Client: This site mixes exposed hydrophobic side chains with the acidic edge of a strand. How does an antibody cover the greasy parts while satisfying the polar ones? The target is the OCT domain of the GTPase Obg from Desulfitobacterium hafniense.

Target sequence: TQASAPHRFELTREGDFFVVSGKEVEKHVQMTMFDREDGLYRFQNILKAMGIERALLDEGIKVGDKVRIAGIEFEWEE

Starting antibody Fv: VH: EVQLVESGGGLVKPGGSLKLSCAASGFTFSSYDMSWVRQTPEKRLELVAHIFVDPSIKYYPDTVKGRFTISRDNAKNTLYLQMSSLKSEDTAMYYCTRFEIDDRAFDYWGQGTTLTVSS VL: DIVMTQSHKFMSTSVGDRVSITCKASQDIGDYLAWYQQRPGQSPKLLIYSASNRFTGVPDRFTGSGSGTDFTFTISSVQAEDLAVYYCQQGFMLPITFGGGTKLEIK

A model of the two together, with the target as the first chain:
């Protein structure tokens, strides 16, 4: 259970999008999306490390669903 | 040599829609992030949309979120901007730009295409 | 959003003069700063990236300096064709933002 640690992000739904918000995740995304070579890979690792990937899966996200974080939009894969 | 050529601009009434295109040549299109940057009548420059090398990943500032869609067709070396729910404040010259991620700068710009949103 | 401020909207100079244009970021952006030239009726062109590196084909008279929050763009010997608006741009974080521009007028 996650009850012993505060959530560092919020997950909501807006239209067709799963929306992830929170100061920490937004700052990471806004600063790292232009990192060379492994920007996408770093983005994916950040989502995993912060528990965002798991939260999205628990909410029923499927391949092809849309996600928005800090102005970044992408389609879910995996 | 790198060339970016925009097309599709015009006069549109508020609430209308318009799709811009940008034909790219002289470089490996699929290897670069691409952006639309607009210049308002007051000469202010604004990022409007950015599409990554992975075309499923896109960025929009809050001012256009939900109204604009950037896309790319790497087989045709073409960048697109679909605009809807247009407002008078969207009136601007729209530039297709190539983004050099190492430099974090827009290294090549097209000539621009004008969108006017007016009653 | 990071606000990029160019305090002078207009600057006037003469051919052969040295001129400097300033740009201030609302927070530390390291050296992720670019300078653009826009001549009348033309699209912007990249001149300087990473605060101090000249883009391909840019004449030596154009230089950039600074880091953190305070940046300077210098033309060492102004030419008539340098009549343009000059913009700074930060690439530190999204959204990428531009300064308001400084129009260089040649007497």
């Amino acid at each position: 259970t996650q009850a012993s640690a505060p959530h560092r992000f919020e997950l909501t739904r807006e239209g067709d999008f799963f929306v992830v918000s929170g100061k920490e995740v937004e700052k990471h995304v806004q600063m790292t999306m232009f990192d060379r070579e492994d920007g996408l890979y770093r983005f994916q690792n950040i989502l995993k490390a912060m528990g965002i990937e798991r939260a999205l899966l628990d909410e029923g996200i499927k391949v092809g669903d849309k996600v928005r974080i800090a102005g970044i939009e992408f389609e879910w894969e995996e | 040599e790198v060339q970016l050529v925009e097309s599709g601009g015009g006069l549109v009434k508020p609430g209308g829609s318009l799709k811009l295109s940008c034909a790219a040549s002289g470089f490996t299109f699929s290897s670069y992030d691409m952006s639309w940057v607009r210049q308002t009548p007051e000469k202010r420059l604004e990022l409007v949309a950015h599409i990554f090398v992975d075309p499923s990943i896109k960025y929009y500032p809050d001012t256009v979120k939900g109204r604009f869609t950037i896309s790319r067709d790497n087989a045709k070396n073409t960048l697109y901007l679909q605009m809807s729910s247009l407002k008078s404040e969207d009136t601007a010259m729209y530039y297709c730009t190539r983004f050099e991620i190492d430099d974090r700068a827009f290294d090549y710009w097209g000539q621009g295409t004008t969108l006017t949103v007016s009653s | 959003d990071i606000v990029m401020t160019q305090s002078h909207k207009f600057m006037s100079t003469s051919v052969g003069d040295r001129v400097s244009i300033t740009c201030k970021a609302s927070q530390d952006i390291g050296d992720y700063l670019a300078w653009y030239q826009q001549r009348p009726g033309q699209s912007p062109k990249l001149l300087i990236y990473s605060a101090s590196n000249r883009f391909t084909g840019v004449p030596d008279r154009f230089t950039g300096s600074g880091s953190g929050t305070d940046f300077t763009f210098t033309i060492s010997s102004v030419q008539a064709e340098d009549l343009a608006v000059y913009y700074c741009q930060q690439g530190f974080m999204l959204p990428i933002t531009f300064g308001g521009g400084t129009k260089l007028e040649i007497k």

Consultant: Every structure and binding outcome here is a computational prediction, with no assay behind it. Numbering is sequential along each chain. In the starting model, both antibody chains surround the target's loop residue Phe34, while heavy-chain Lys58 and Tyr60 form backbone hydrogen bonds with target Glu73 and Gly71.

Client: What does heavy-chain Tyr59 to Ile do?

Consultant: It is predicted to destabilize the complex. In CDR-H2, the tyrosine lies against target Gly71 and Ile72, and a shorter, branched side chain may cover them poorly. The variant has no reliable pose, so that remains an inference.

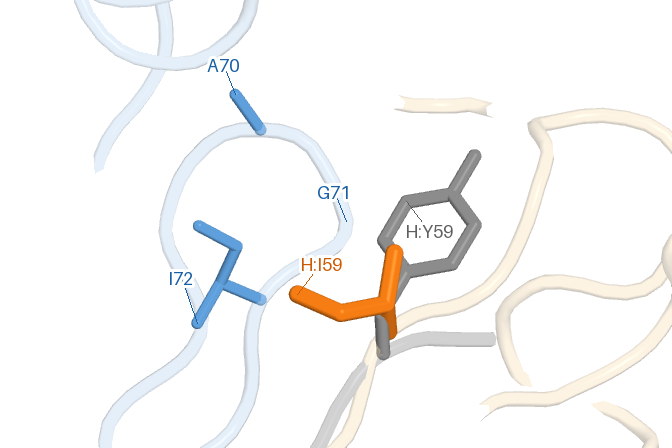
Heavy-chain Tyr59 to Ile near target Gly71 and Ile72, with the old side chain gray, the new one orange and target residues blue. Dashes in these pictures mark polar contacts in a single prediction; the text follows the consensus of the predictions, so the two can differ.

Client: And heavy-chain Ser56 to Asp with heavy-chain Asp102 to Phe?

Consultant: The pair gives a large predicted loss. Ser56 grazes target Glu73, Phe74 and Glu75, where another acid could be repelled. Asp102, in CDR-H3, forms a salt bridge with target Arg36 that phenylalanine cannot make. The new pose is uncertain, and either edit could be responsible.

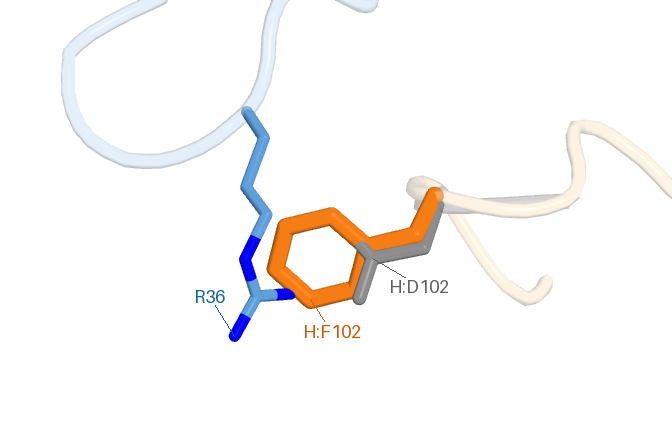
Heavy-chain Asp102 to Phe near target Arg36, with the variant laid onto the earlier design's pose.

Client: What about heavy-chain Ile101 to Phe, in CDR-H3?

Consultant: Predicted affinity is lower. Isoleucine rests on target Phe34, whereas the ring lies against Asp35 and Arg36. Heavy-chain His50 also loses Phe34, and the Asp102 salt bridge disappears, suggesting that the extra bulk unsettles its neighbours.

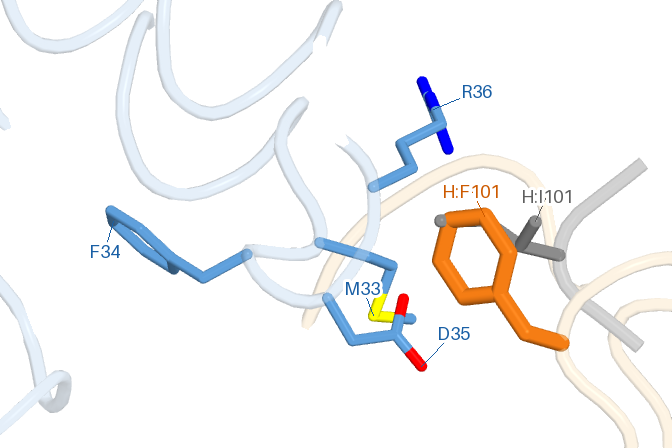
Heavy-chain Ile101 to Phe beside target Phe34, Asp35 and Arg36.

Client: How does heavy-chain Asp33 to Leu, in CDR-H1, fare?

Consultant: It is predicted to be beneficial and becomes the running best. The aspartate only brushes target Phe34, leucine makes no consistent contact, and the Asp102 salt bridge is lost, so the contacts do not explain the gain. Removing a charge beside a hydrophobic ring may help.

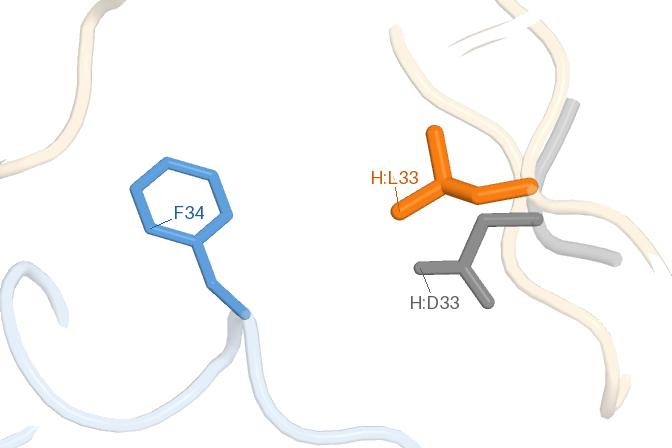
Heavy-chain Asp33 to Leu near target Phe34.

Client: With Leu33 kept, what about heavy-chain Arg104 to Gly?

Consultant: That is predicted to destabilize the complex severely. This CDR-H3 arginine packs against target Phe34, and in the starting design it also pairs with Asp35. Glycine removes the side chain and may loosen the loop, though no dependable pose emerges.

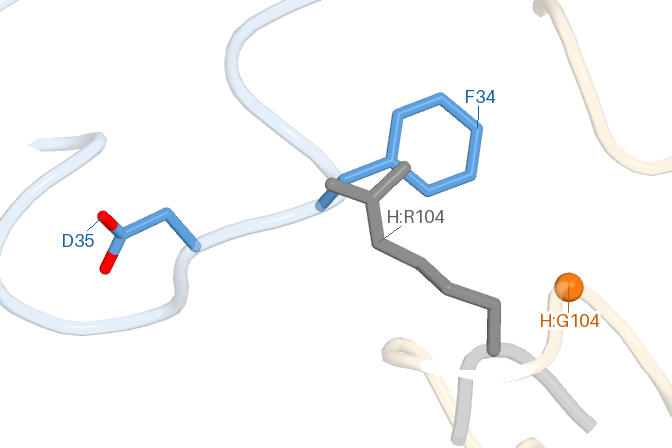
Heavy-chain Arg104 to Gly beside target Phe34 and Asp35.

Client: Take heavy-chain Ile57 to Tyr together with light-chain Met93 to Gln.

Consultant: The result is a predicted loss. Tyrosine extends the CDR-H2 contact from target Leu40 to Phe43, Ile72 and Phe74. In CDR-L3, however, methionine lies against target Gln30 and Met31, while glutamine only skims Gln30. Light-chain Leu94 loses target Ile72, light-chain Ile96 loses Phe34, and heavy-chain Lys65 comes near the like charge of target Arg68. Weaker light-chain packing may outweigh the added contacts, but neither edit is isolated.

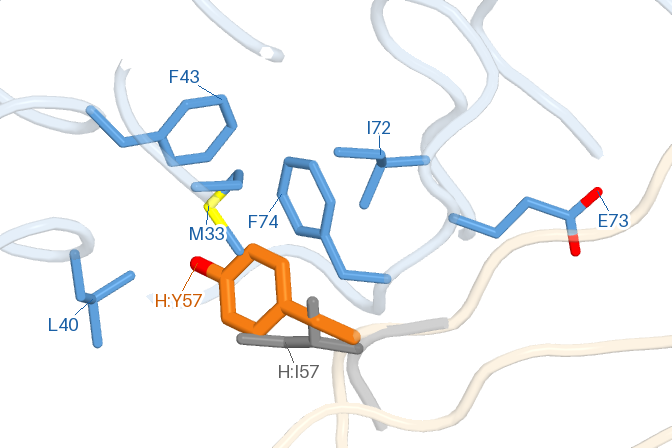
Heavy-chain Ile57 to Tyr among target Leu40, Phe43, Ile72 and Phe74.

Client: What happens with light-chain Gly30 to Ile, in CDR-L1?

Consultant: It is predicted to be deleterious. Neither residue holds a contact with the target, so the interface offers no explanation. The loop may need glycine's backbone freedom.

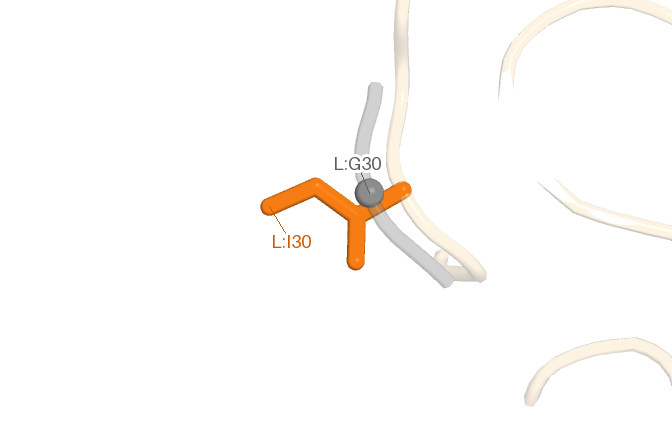
Light-chain Gly30 to Ile, with no target residue close enough to be drawn.

Client: And next door, light-chain Ile29 to Val?

Consultant: This edit is predicted to be neutral, and it is not carried forward. Neither side chain engages the target steadily. The salt bridge between heavy-chain Asp102 and target Arg36 returns without evident benefit.

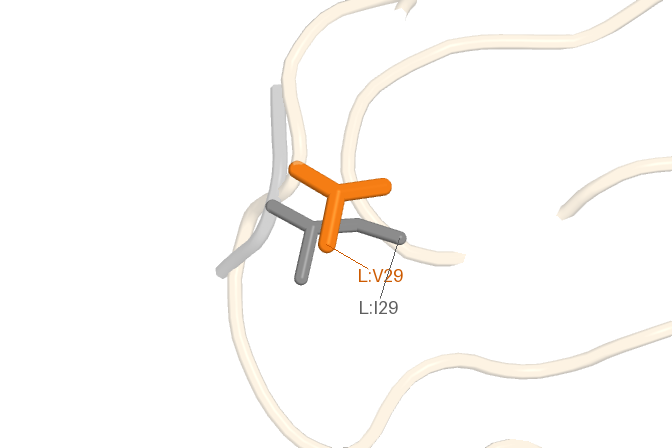
Light-chain Ile29 to Val, with no target residue near enough to show.

Client: How about heavy-chain Arg104 to Tyr?

Consultant: Predicted affinity is far lower. A ring might seem suited to replace arginine against target Phe34, but the variant cannot be placed with confidence. Since glycine also fares badly, arginine's flexible reach or its charge near target Asp35 may matter more than bulk.

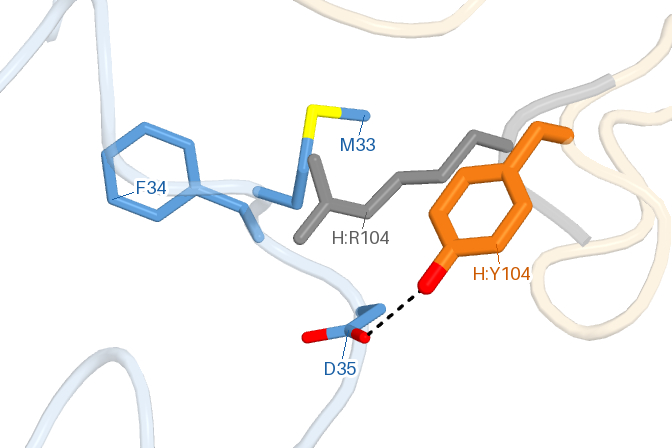
Heavy-chain Arg104 to Tyr near target Phe34 and Asp35.

Client: What does heavy-chain Lys58 to Tyr do in CDR-H2?

Consultant: It brings a large predicted loss. The backbone hydrogen bond to target Glu73 survives, and the ring even adds packing there, so the contacts do not account for it. Giving up a positive charge beside an acidic strand is a plausible cause.

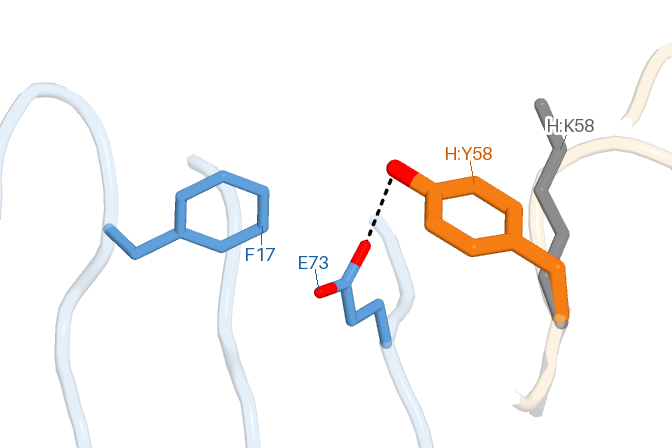
Heavy-chain Lys58 to Tyr near target Phe17 and Glu73.

Client: And heavy-chain Ser56 to Asn?

Consultant: That is predicted to stabilize the complex, making it the running best. Serine rests against target Glu75. Asparagine packs against both Phe74 and Glu75, and hydrogen-bonds to the Glu75 backbone and to Glu77. A neutral amide can donate hydrogen bonds to this acidic edge, apparently outweighing the packing lost between heavy-chain Lys65 and target Arg68, and between light-chain Leu94 and target Ile72.

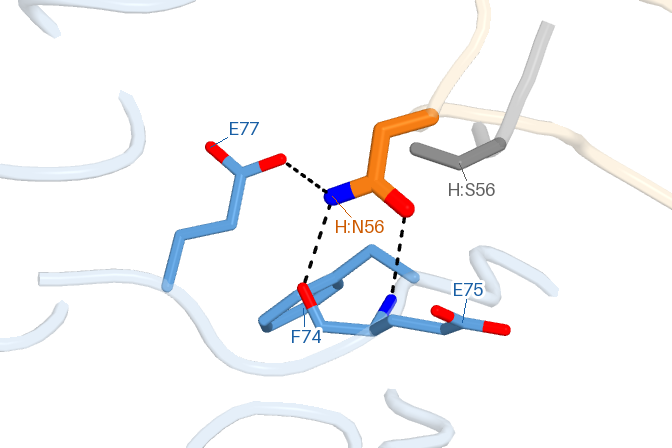
Heavy-chain Ser56 to Asn beside target Phe74, Glu75 and Glu77.

Client: From there, what about heavy-chain Asn56 to His?

Consultant: A loss is predicted, so Asn56 stays. Histidine still touches target Glu75 but gives up Phe74 and the hydrogen bonds, although heavy-chain Lys65 and light-chain Leu94 recover their packing. The amide's geometry seems to count, beyond mere polarity.

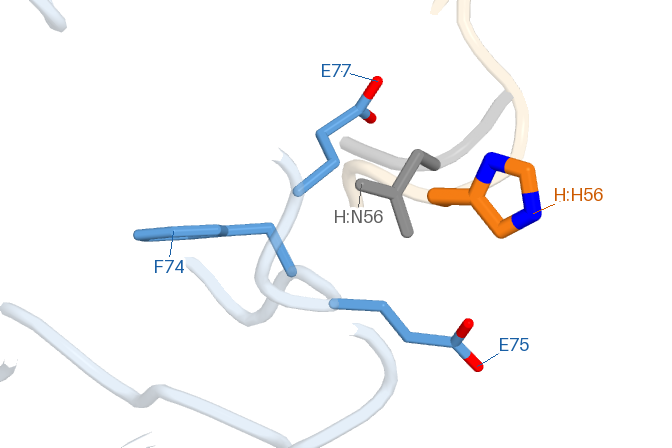
Heavy-chain Asn56 to His beside target Phe74, Glu75 and Glu77.

Client: Consider heavy-chain Ile57 to Tyr with light-chain Pro95 to Asn.

Consultant: Together they give a predicted gain, and both enter the running best. Tyrosine reaches beyond target Leu40 to Phe43 and Phe74, a hydrophobic patch suited to a ring. In CDR-L3, proline has no lasting contact, while Asn95 makes a backbone hydrogen bond with target Gln30. Heavy-chain Tyr59 now also hydrogen-bonds to Gln30, and light-chain Leu94 regains target Ile72.

There are costs: heavy-chain Leu33 loses a contact it had acquired with target Phe34, heavy-chain Phe52 loses Ile72, light-chain Met93 loses Met31, and heavy-chain Lys65 again nears Arg68's positive charge. Tyr57 appears in both a loss and a gain, with different partners and backgrounds, so neither edit earns sole credit.

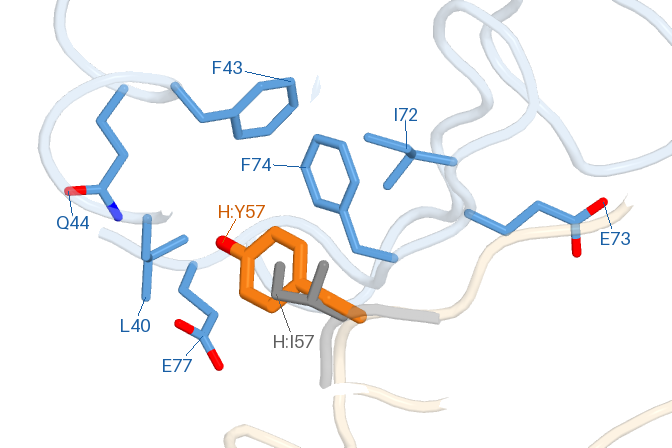
Heavy-chain Ile57 to Tyr among target Leu40, Phe43 and Phe74.

Client: What about heavy-chain Ile101 to Pro with light-chain Phe92 to Gly?

Consultant: Predicted affinity is essentially unchanged, and the running best stands. Isoleucine by now touches target Phe34, Asp35 and Arg36, and proline keeps only Asp35 and Arg36. Glycine trades the CDR-L3 ring's packing on target Met31 for glancing contacts. Heavy-chain Phe52 regains target Ile72, while light-chain Leu94 loses Met33. Both positions may be tolerant, or the effects may cancel.

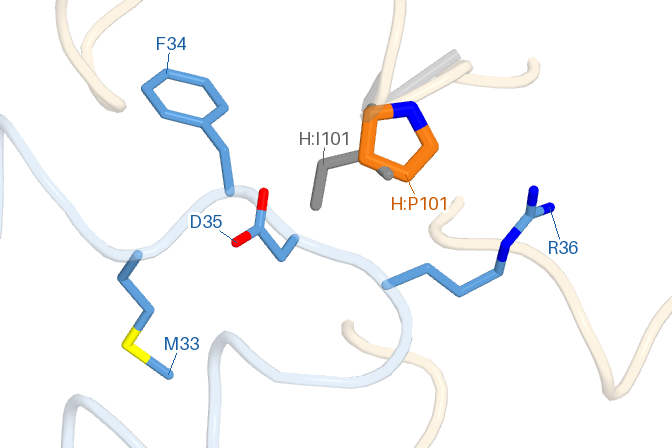
Heavy-chain Ile101 to Pro near target Phe34, Asp35 and Arg36.

Client: And heavy-chain Asn56 to Ile with light-chain Phe92 to Leu?

Consultant: They are predicted to be strongly deleterious. Isoleucine touches target Glu77 but loses asparagine's hydrogen bonds and its packing on Phe74 and Glu75. Leucine, replacing the ring on target Met31, only grazes Met31 and Phe34, though heavy-chain Phe52 recovers target Ile72. The histidine variant makes position 56 the likelier cause, but this pair cannot settle it.

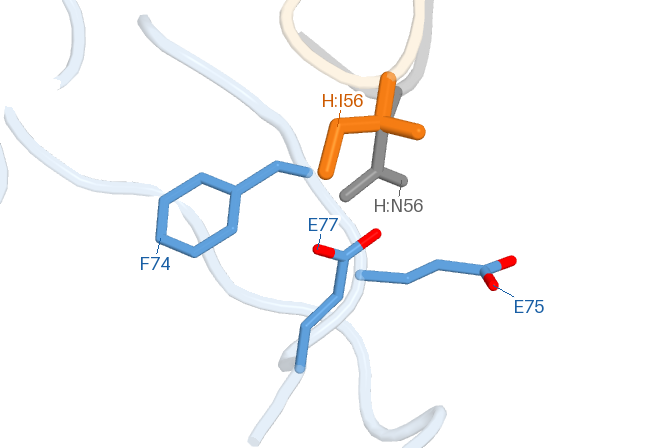
Heavy-chain Asn56 to Ile beside target Phe74, Glu75 and Glu77.

Client: Which design is best overall?

Consultant: The one with heavy-chain Asp33 to Leu, Ser56 to Asn and Ile57 to Tyr, plus light-chain Pro95 to Asn. Its predicted affinity is far higher than the starting design's, and its interface is modelled with confidence.

Its sequence is: VH: EVQLVESGGGLVKPGGSLKLSCAASGFTFSSYLMSWVRQTPEKRLELVAHIFVDPNYKYYPDTVKGRFTISRDNAKNTLYLQMSSLKSEDTAMYYCTRFEIDDRAFDYWGQGTTLTVSS VL: DIVMTQSHKFMSTSVGDRVSITCKASQDIGDYLAWYQQRPGQSPKLLIYSASNRFTGVPDRFTGSGSGTDFTFTISSVQAEDLAVYYCQQGFMLNITFGGGTKLEIK

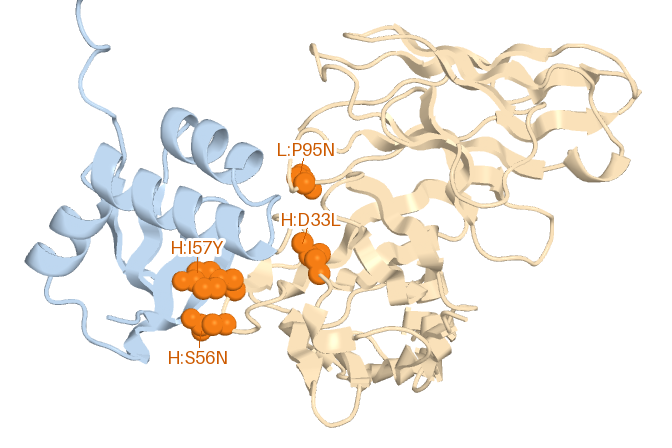
The whole final complex, with the target pale blue, the binder pale orange and side chains that differ from the start as orange spheres.

Client: So what does this target want from a binder?

Consultant: The predictions favor a largely hydrophobic cradle for target Phe34, built from heavy-chain Phe99, Ile101 and Arg104 and light-chain Leu94 and Ile96, with leucine preferred over aspartate at heavy-chain 33. Along the target strand, they favor heavy-chain Asn56 for hydrogen bonding, Lys58 near Glu73 and Tyr59 over Gly71 and Ile72, with backbone pairing from Lys58 and Tyr60. Heavy-chain Tyr57, on target Leu40, Phe43 and Phe74, is favored together with light-chain Asn95 at target Gln30.

They disfavor glycine or tyrosine at heavy-chain 104, tyrosine at 58, isoleucine at 59, phenylalanine at 101 and isoleucine at light-chain 30. At heavy-chain 56, histidine is disfavored, as, less certainly, are aspartate and isoleucine. Added packing alone is a poor guide here, especially when it costs a positive charge beside the target's acids.